Researcher: The target is phosphoribosylglycinamide formyltransferase from the Terrabacteria group, possibly one domain of it.

Target sequence: MTPEETAVLDRLRAVCLALPEVEERESHGEPTWFIRGKRTLAMFSSHHHGKRLGFWCPAPEGVQELRMEQDPDVFYRPPYVGVHGWLGVNLDAGPDWEDVEEIVRDAYLKVAPKTLAARLA

Starting nanobody, numbered sequentially along the chain: EVQLVESGGGLVKPGGSLRLSCAASGFAISDYGMAWFRQAPGKEREFVSAISWKGRTFYADSVKGRFTISRDNAKNSLYLQMNSLRAEDTAVYYCAAFDPRRTSLYFKYWGQGTLVTVSS

Modelled complex:
């Protein structure tokens, strides 16, 4: 990974690990964050094999299309999981990290057990 | 005060049609993505259709070809034309607004719902 990719990963890691009971492990060769080791919160995406630098996360139904329509330079349909409504977030352009924190928090609230989600409310 | 108020629900026979309306106040729907959701008794709320602030439309597979979403920005209103109705379309239908200027993954405003019953 380039120094630029490593800096993005380190910051995204900090955002994910700040949330309750989030764990990191490697999945398909990329850092991936899980809630209680089971529920996937986010998957890192490097430039490897033409992928965009950023991450993929679960999103509520309908949101993938609306975000892609509103900001196609940032939001995209990721490979493999995009057919299930996951949202890709492109961080190549120097992201607003307050926005990234909000996206990751909302993905957390979508997939977390209700007791953990209530701690953030 | 922001409000979304749905109307046009009712009892209709299978194969029939209804047109739902959603009147918005306190904000301009032209600035938002607008959507319809529905919730049948004992089931989770599910997506039906959306229209972006640019006018592009999206539909759940179960309603494609039968339902048409539209809006009238001058009347600040969202519509859902429902044709070829089936018993499984029976639900409370909700209007919702998605703020494109925030990064949130959630719809910001919701209506109280209007009941659609499809029965013989």
């Amino acid at each position: 990974m380039t120094p630029e990719e490593t800096a993005v990963l380190d910051r995204l890691r900090a955002v994910c690990l700040a949330l309750p009971e989030v764990e990191e492990r490697e999945s398909h060769g990329e850092p991936t964050w899980f809630i209680r080791g089971k529920r996937t919160l986010a998957m890192f995406s490097s430039h490897h094999h033409g992928k965009r630098l950023g991450f993929w996360c679960p999103a509520p139904e309908g949101v993938q299309e609306l975000r892609m329509e509103q900001d196609p330079d940032v939001f995209y349909r990721p490979p493999y999981v995009g057919v299930h409504g996951w949202l890709g977030v492109n961080l190549d352009a120097g992201p607003d990290w307050e926005d990234v924190e909000e996206i990751v928090r909302d993905a957390y609230l979508k997939v977390a057990p209700k007791t953990l989600a209530a701690r953030l409310a | 005060e922001v409000q979304l108020v749905e109307s046009g629900g009712g009892l209709v026979k299978p194969g029939g049609s209804l047109r739902l309306s959603c009147a918005a106040s306190g904000f301009a729907i032209s600035d938002y993505g607008m959507a319809w959701f529905r919730q049948a008794p004992g089931k989770e709320r599910e997506f039906v259709s959306a229209i972006s602030w640019k006018g592009r439309t999206f539909y759940a597979d179960s309603v494609k070809g039968r339902f048409t979403i539209s809006r009238d920005n001058a009347k600040n209103s969202l519509y859902l034309q429902m044709n070829s109705l089936r018993a499984e379309d029976t639900a409370v239908y909700y209007c919702a607004a998605f703020d494109p200027r925030r990064t949130s993954l959630y719809f910001k405003y919701w209506g109280q719902g209007t009941l659609v019953t499809v029965s013989s």

Modeller: Every structure and binding effect we discuss is a computational prediction, not a measurement.

Researcher: Hypothetically, would R56→K with L105→V make this binder worse at binding the target, or better?

Modeller: Far worse, by prediction, so the starting design remains the parent. Its R56, in CDR2, rests against target E69. Its L105, in CDR3, nestles among target P60, V63, I103, D106 and A107, with a backbone hydrogen bond to D106. The mutant has no reliable pose, and I cannot separate the two replacements.

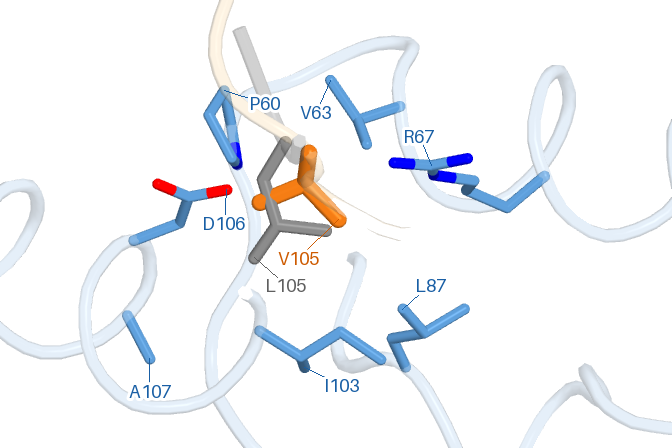
Binder L105→V near target P60, V63, I103 and A107, with the old side chain gray, the new one orange and target residues blue. These views use one predicted model apiece and draw its polar contacts as dashes; the discussion ignores those that don't recur across predictions.

Researcher: Good or bad for binding: S52→Y with Y106→L?

Modeller: Very bad, as modelled, and neither is kept. In the parent, CDR2 residue S52 hydrogen-bonds to target E69, while CDR3 residue Y106 lies against target P60 and D106 and bonds to the backbone of D106 and K110. The mutant cannot be placed confidently, and either replacement could be responsible.

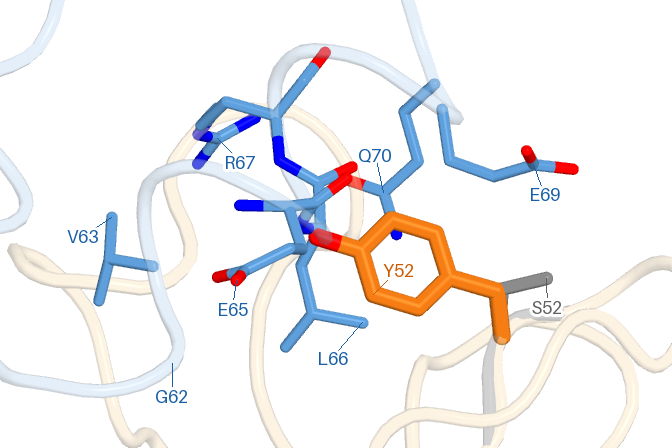
Binder S52→Y, laid onto the parent's pose, near target E65, L66 and E69.

Researcher: Should I expect S52→K with R56→H to leave binding intact, or change it?

Modeller: Expect a large change for the worse, so the parent stays. Both original CDR2 residues touch target E69, and the mutant finds no convincing pose. Lysine might seem a natural partner for glutamate, but its length may not suit a spot where little serine already reaches.

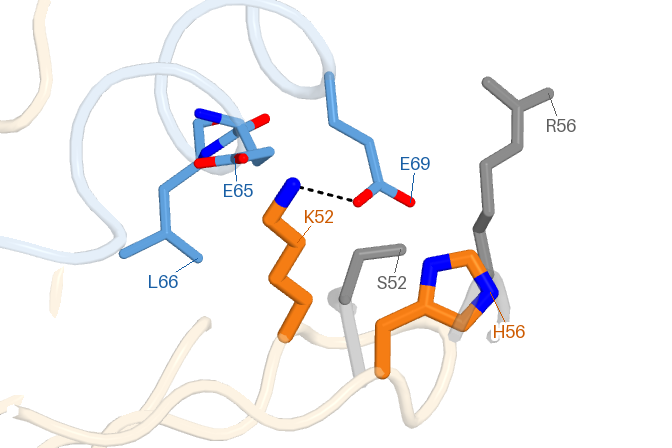
Binder S52→K and R56→H beside target E65, L66 and E69.

Researcher: Can the mutant with P100→K and T103→Y out-bind the parent?

Modeller: Yes, by a wide predicted margin, and it becomes the parent. Both positions are in CDR3. Binder T103 touches target D99 and I103 and hydrogen-bonds to E102. Tyrosine gives up that bond but keeps the packing, reaches target Q70, V74 and F75, and bonds to D71. Binder P100 touches target Q70 and makes a backbone bond to R67, whereas K100 makes its backbone bond to Q70. A ring covering more nonpolar surface, with a polar tip for aspartate, plausibly helps, though neither replacement is isolated.

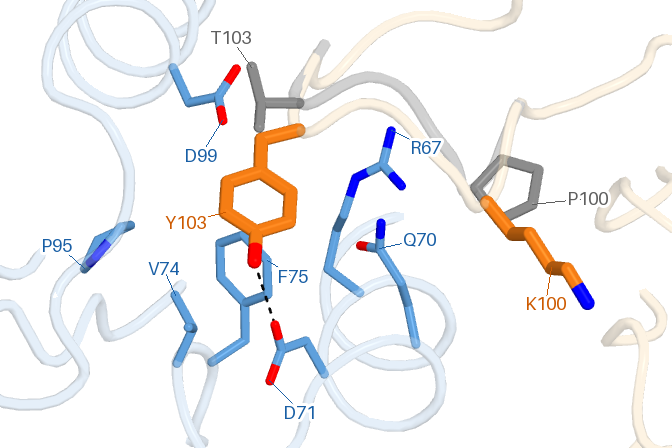
Binder T103→Y and P100→K with target R67, Q70, D71, V74 and F75.

Researcher: How does the S52→F mutant compare with this parent in affinity?

Modeller: Its predicted affinity falls far short, so it is dropped. Phenylalanine lacks the hydroxyl that serine offers target E69, and no dependable pose emerges. With this CDR2 replacement acting alone, I infer that the position needs a small side chain, a hydrogen bond, or both.

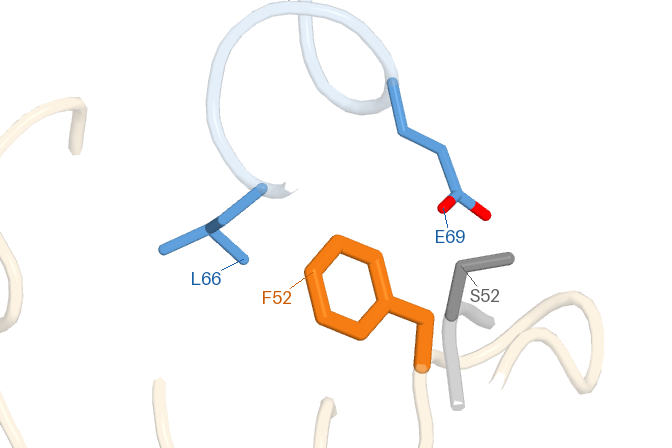
Binder S52→F beside target L66 and E69.

Researcher: Would L105→V alone make binding worse or better?

Modeller: Far worse in the prediction, so leucine stays. It sits against target V63, I103, D106 and A107, while the valine mutant has no trustworthy pose. Valine is also hydrophobic, but it is shorter and branches nearer the backbone, so it probably cannot fill this patch.

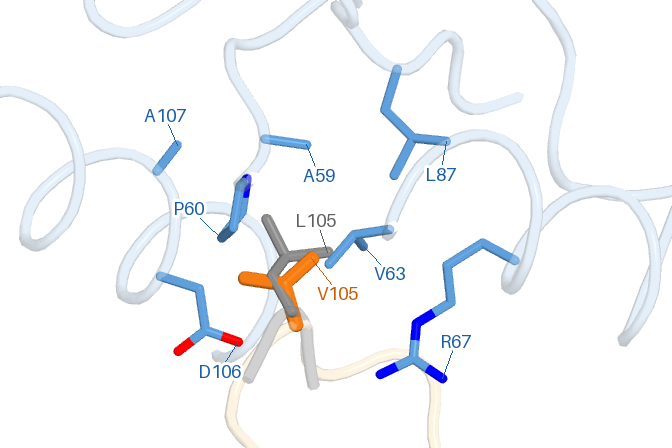
Binder L105→V among target P60, V63, L87, D106 and A107.

Researcher: Is Y106→L by itself good or bad for binding?

Modeller: Good, as computed, and this mutant is the new parent. Binder Y106 touches target P60, D106 and L109 and bonds to the backbone of K110, whereas leucine only rests against D106. The contacts do not explain the gain. It does suggest that S52→Y drives the loss in the earlier pair, although the parent differs.

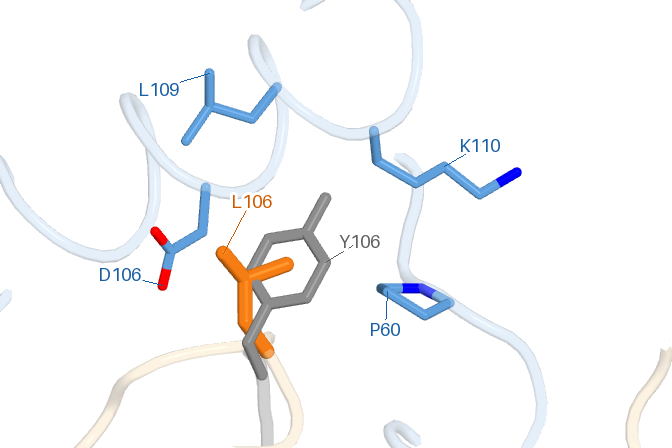
Binder Y106→L near target P60, D106, L109 and K110.

Researcher: Should I expect binding to stay intact with D99→S and L106→T in the binder?

Modeller: No, it is predicted to weaken greatly, and both are discarded. Binder position 99, in CDR3, keeps its backbone bond to target R67, but T106 hardly reaches target D106. Elsewhere, binder F47 and R101 gain backbone bonds to target E61 and R67 respectively, and binder A50 meets target L66. However, target Q70 loses its bonds to binder K100 and R102 and its packing with Y103. The loop may be shifting, through either replacement.

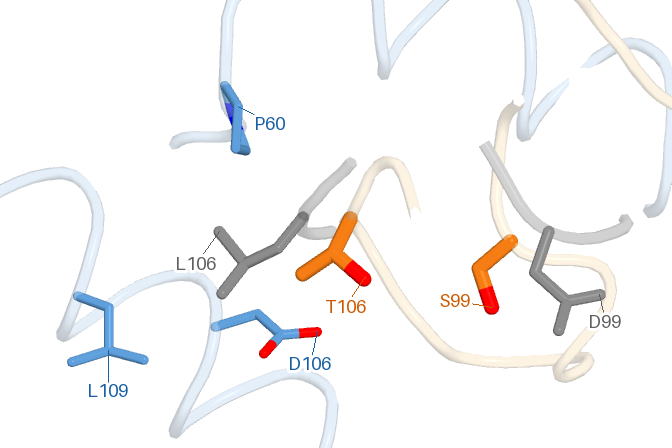
Binder D99→S and L106→T with target P60, D106 and L109.

Researcher: Can S52→L with F107→Y out-bind the parent?

Modeller: No, its modelled binding falls far short, and the parent stands. There, binder S52 bonds to target E69, and F107, in CDR3, leans on target L66. The mutant's placement is uncertain. Given S52→F, I suspect the bulkier, nonpolar residue at 52, but this pair cannot establish that.

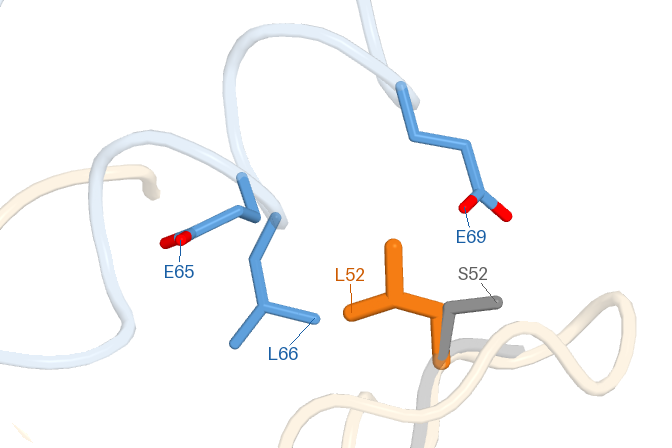
Binder S52→L, laid onto the parent's pose, near target E65, L66 and E69.

Researcher: I would like to know how F107→Y alone compares with the parent in affinity.

Modeller: It matches the parent closely in predicted affinity and is not carried forward. The ring trades target L66 for V63 and hydrogen-bonds to the backbone of E61. Binder framework residue F47 also gains a backbone bond to E61. The added bonds bring no clear benefit, but the tie points further toward S52→L in the previous loss.

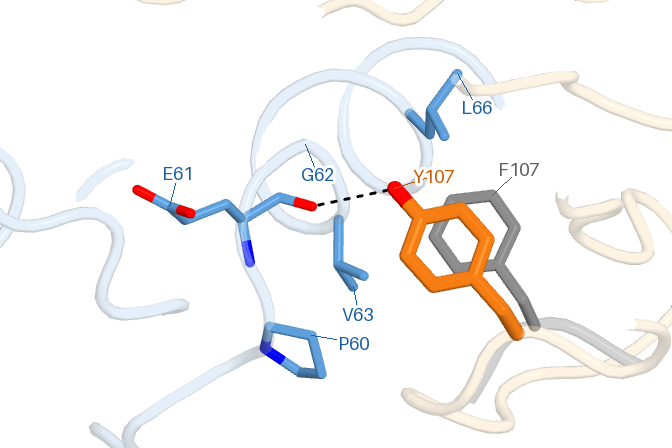
Binder F107→Y near target E61, V63 and L66.

Researcher: Hypothetically, would K54→S with R102→T worsen binding or improve it?

Modeller: Improve it, by prediction, and both enter the parent. In CDR2, K54 only rests against target E69, whereas S54 hydrogen-bonds to it, and neighbouring binder W53 gains a bond to it too. In CDR3, T102 retains arginine's backbone bonds to target R67 and Q70 and adds another hydrogen bond to R67. Short hydroxyl side chains seem to suit these charged partners, though each replacement's share is unknown.

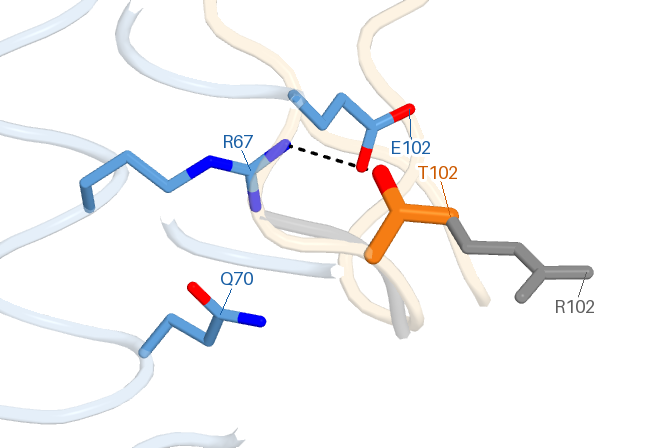
Binder R102→T with target R67, Q70 and E102.

Researcher: Should I expect the binder's D99→E to leave binding intact, or change it?

Modeller: Expect it to stay about the same, so the parent keeps aspartate. Both residues make the backbone bond to target R67. That contact apparently tolerates a longer side chain of the same charge.

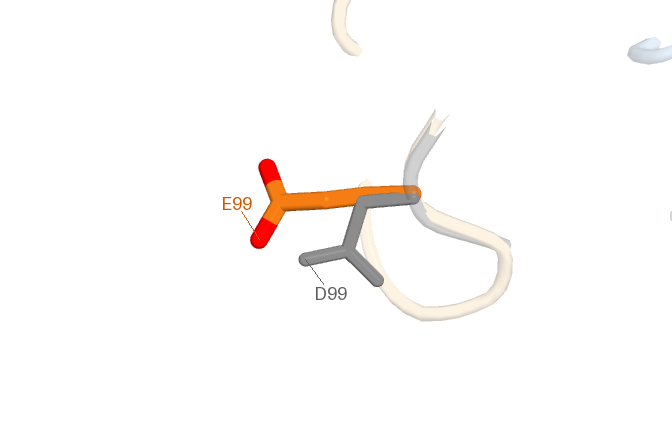
Binder D99→E, with no target residue close enough to be drawn.

Researcher: Good or bad for binding: F98→Q?

Modeller: Bad, as modelled, so phenylalanine stays. This CDR3 ring lies across target V63, L66 and R67. Glutamine touches only R67, and binder T102 loses its extra bond to that arginine. A polar amide is probably a poor cover for valine and leucine.

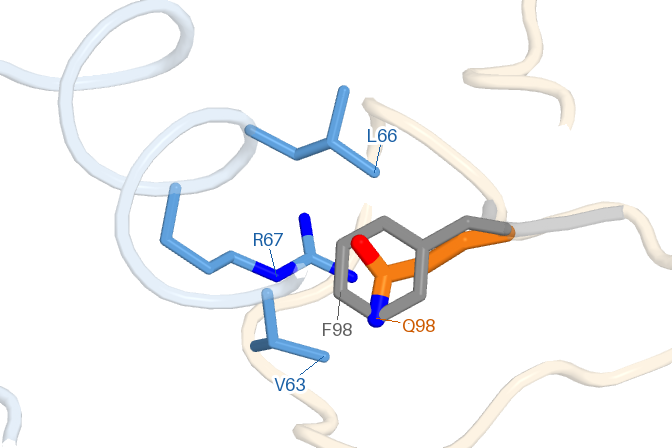
Binder F98→Q against target V63, L66 and R67.

Researcher: Can a binder with G33→Y and D99→T out-bind the parent?

Modeller: No, it is predicted to fall far short, and neither is kept. G33, in CDR1, only grazes target L66. Tyrosine presses against target L66 and Q70 and bonds to their backbone, and binder F58 also reaches L66. Binder T99 keeps the backbone bond to target R67. But binder W53 loses its packing against target L66 and E69 and its bond to E69. The new ring may displace the tryptophan, although threonine could also contribute.

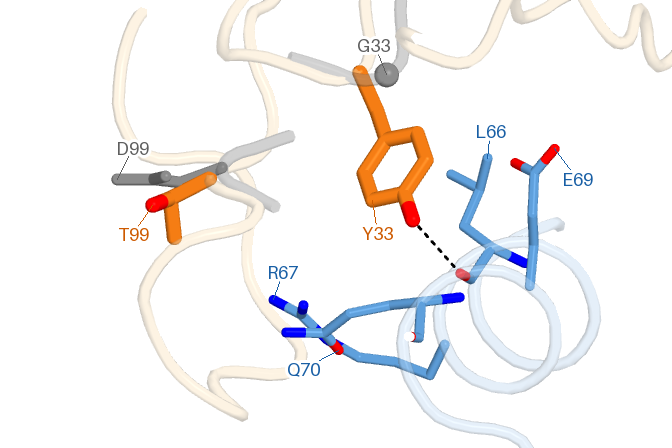
Binder G33→Y and D99→T with target L66, R67, E69 and Q70.

Researcher: How does W53→H with T102→Y compare with the parent in affinity?

Modeller: Its computed affinity is far lower, leaving the parent unchanged. Binder W53 spans target L66, E69 and Q70 and bonds to E69, while the smaller histidine makes no consistent contact. Binder Y102 keeps the backbone bond to target R67 but loses threonine's other bonds to R67 and Q70. A new contact between binder A50 and target L66 apparently cannot compensate, and either replacement may be costly.

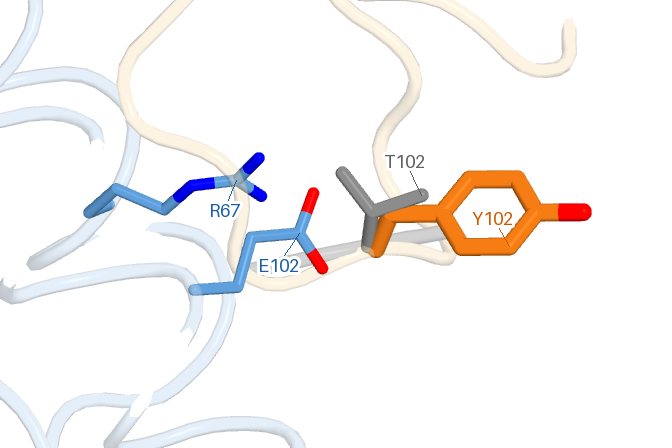
Binder T102→Y beside target R67 and E102.

Researcher: Which design is best overall?

Modeller: The one carrying K54→S, P100→K, R102→T, T103→Y and Y106→L. It is predicted to bind far better than the starting nanobody, with a confidently modelled interface.

Final sequence: EVQLVESGGGLVKPGGSLRLSCAASGFAISDYGMAWFRQAPGKEREFVSAISWSGRTFYADSVKGRFTISRDNAKNSLYLQMNSLRAEDTAVYYCAAFDKRTYSLLFKYWGQGTLVTVSS

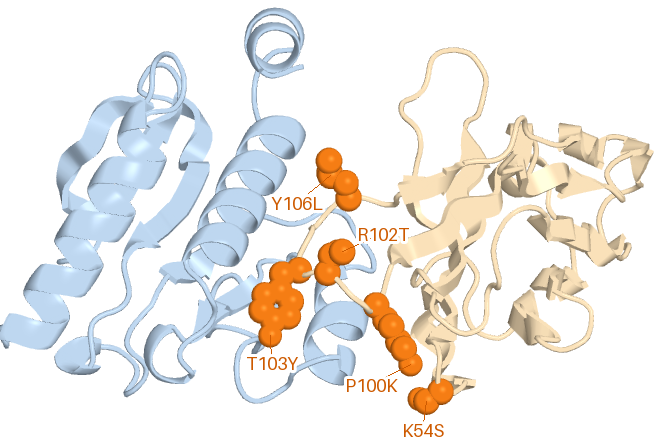
The whole final complex, with the target pale blue, the binder pale orange and side chains that differ from the start as orange spheres.

Researcher: What does this target want from a binder?

Modeller: The predictions favor substantial nonpolar side chains in CDR3: F98 over target V63 and L66, and L105 against target V63, I103 and A107. They also favor leucine over tyrosine at binder position 106. Binder Y103 reaches target D71, V74 and F75, while T102 and the loop's backbone bond to target R67 and Q70. In CDR2, the favored arrangement gathers small, polar S52 and S54 and the broad ring of W53 around target E69. Support for binder S54, K100, T102 and Y103 comes only from paired replacements.

The predictions argue against bulk at binder position 52, shortening L105 to valine, and swapping F98 for polar glutamine. Less certainly, they discourage shrinking or crowding W53. Extra contacts alone do not reliably improve predicted binding, especially when existing ones with target E69 or Q70 are lost.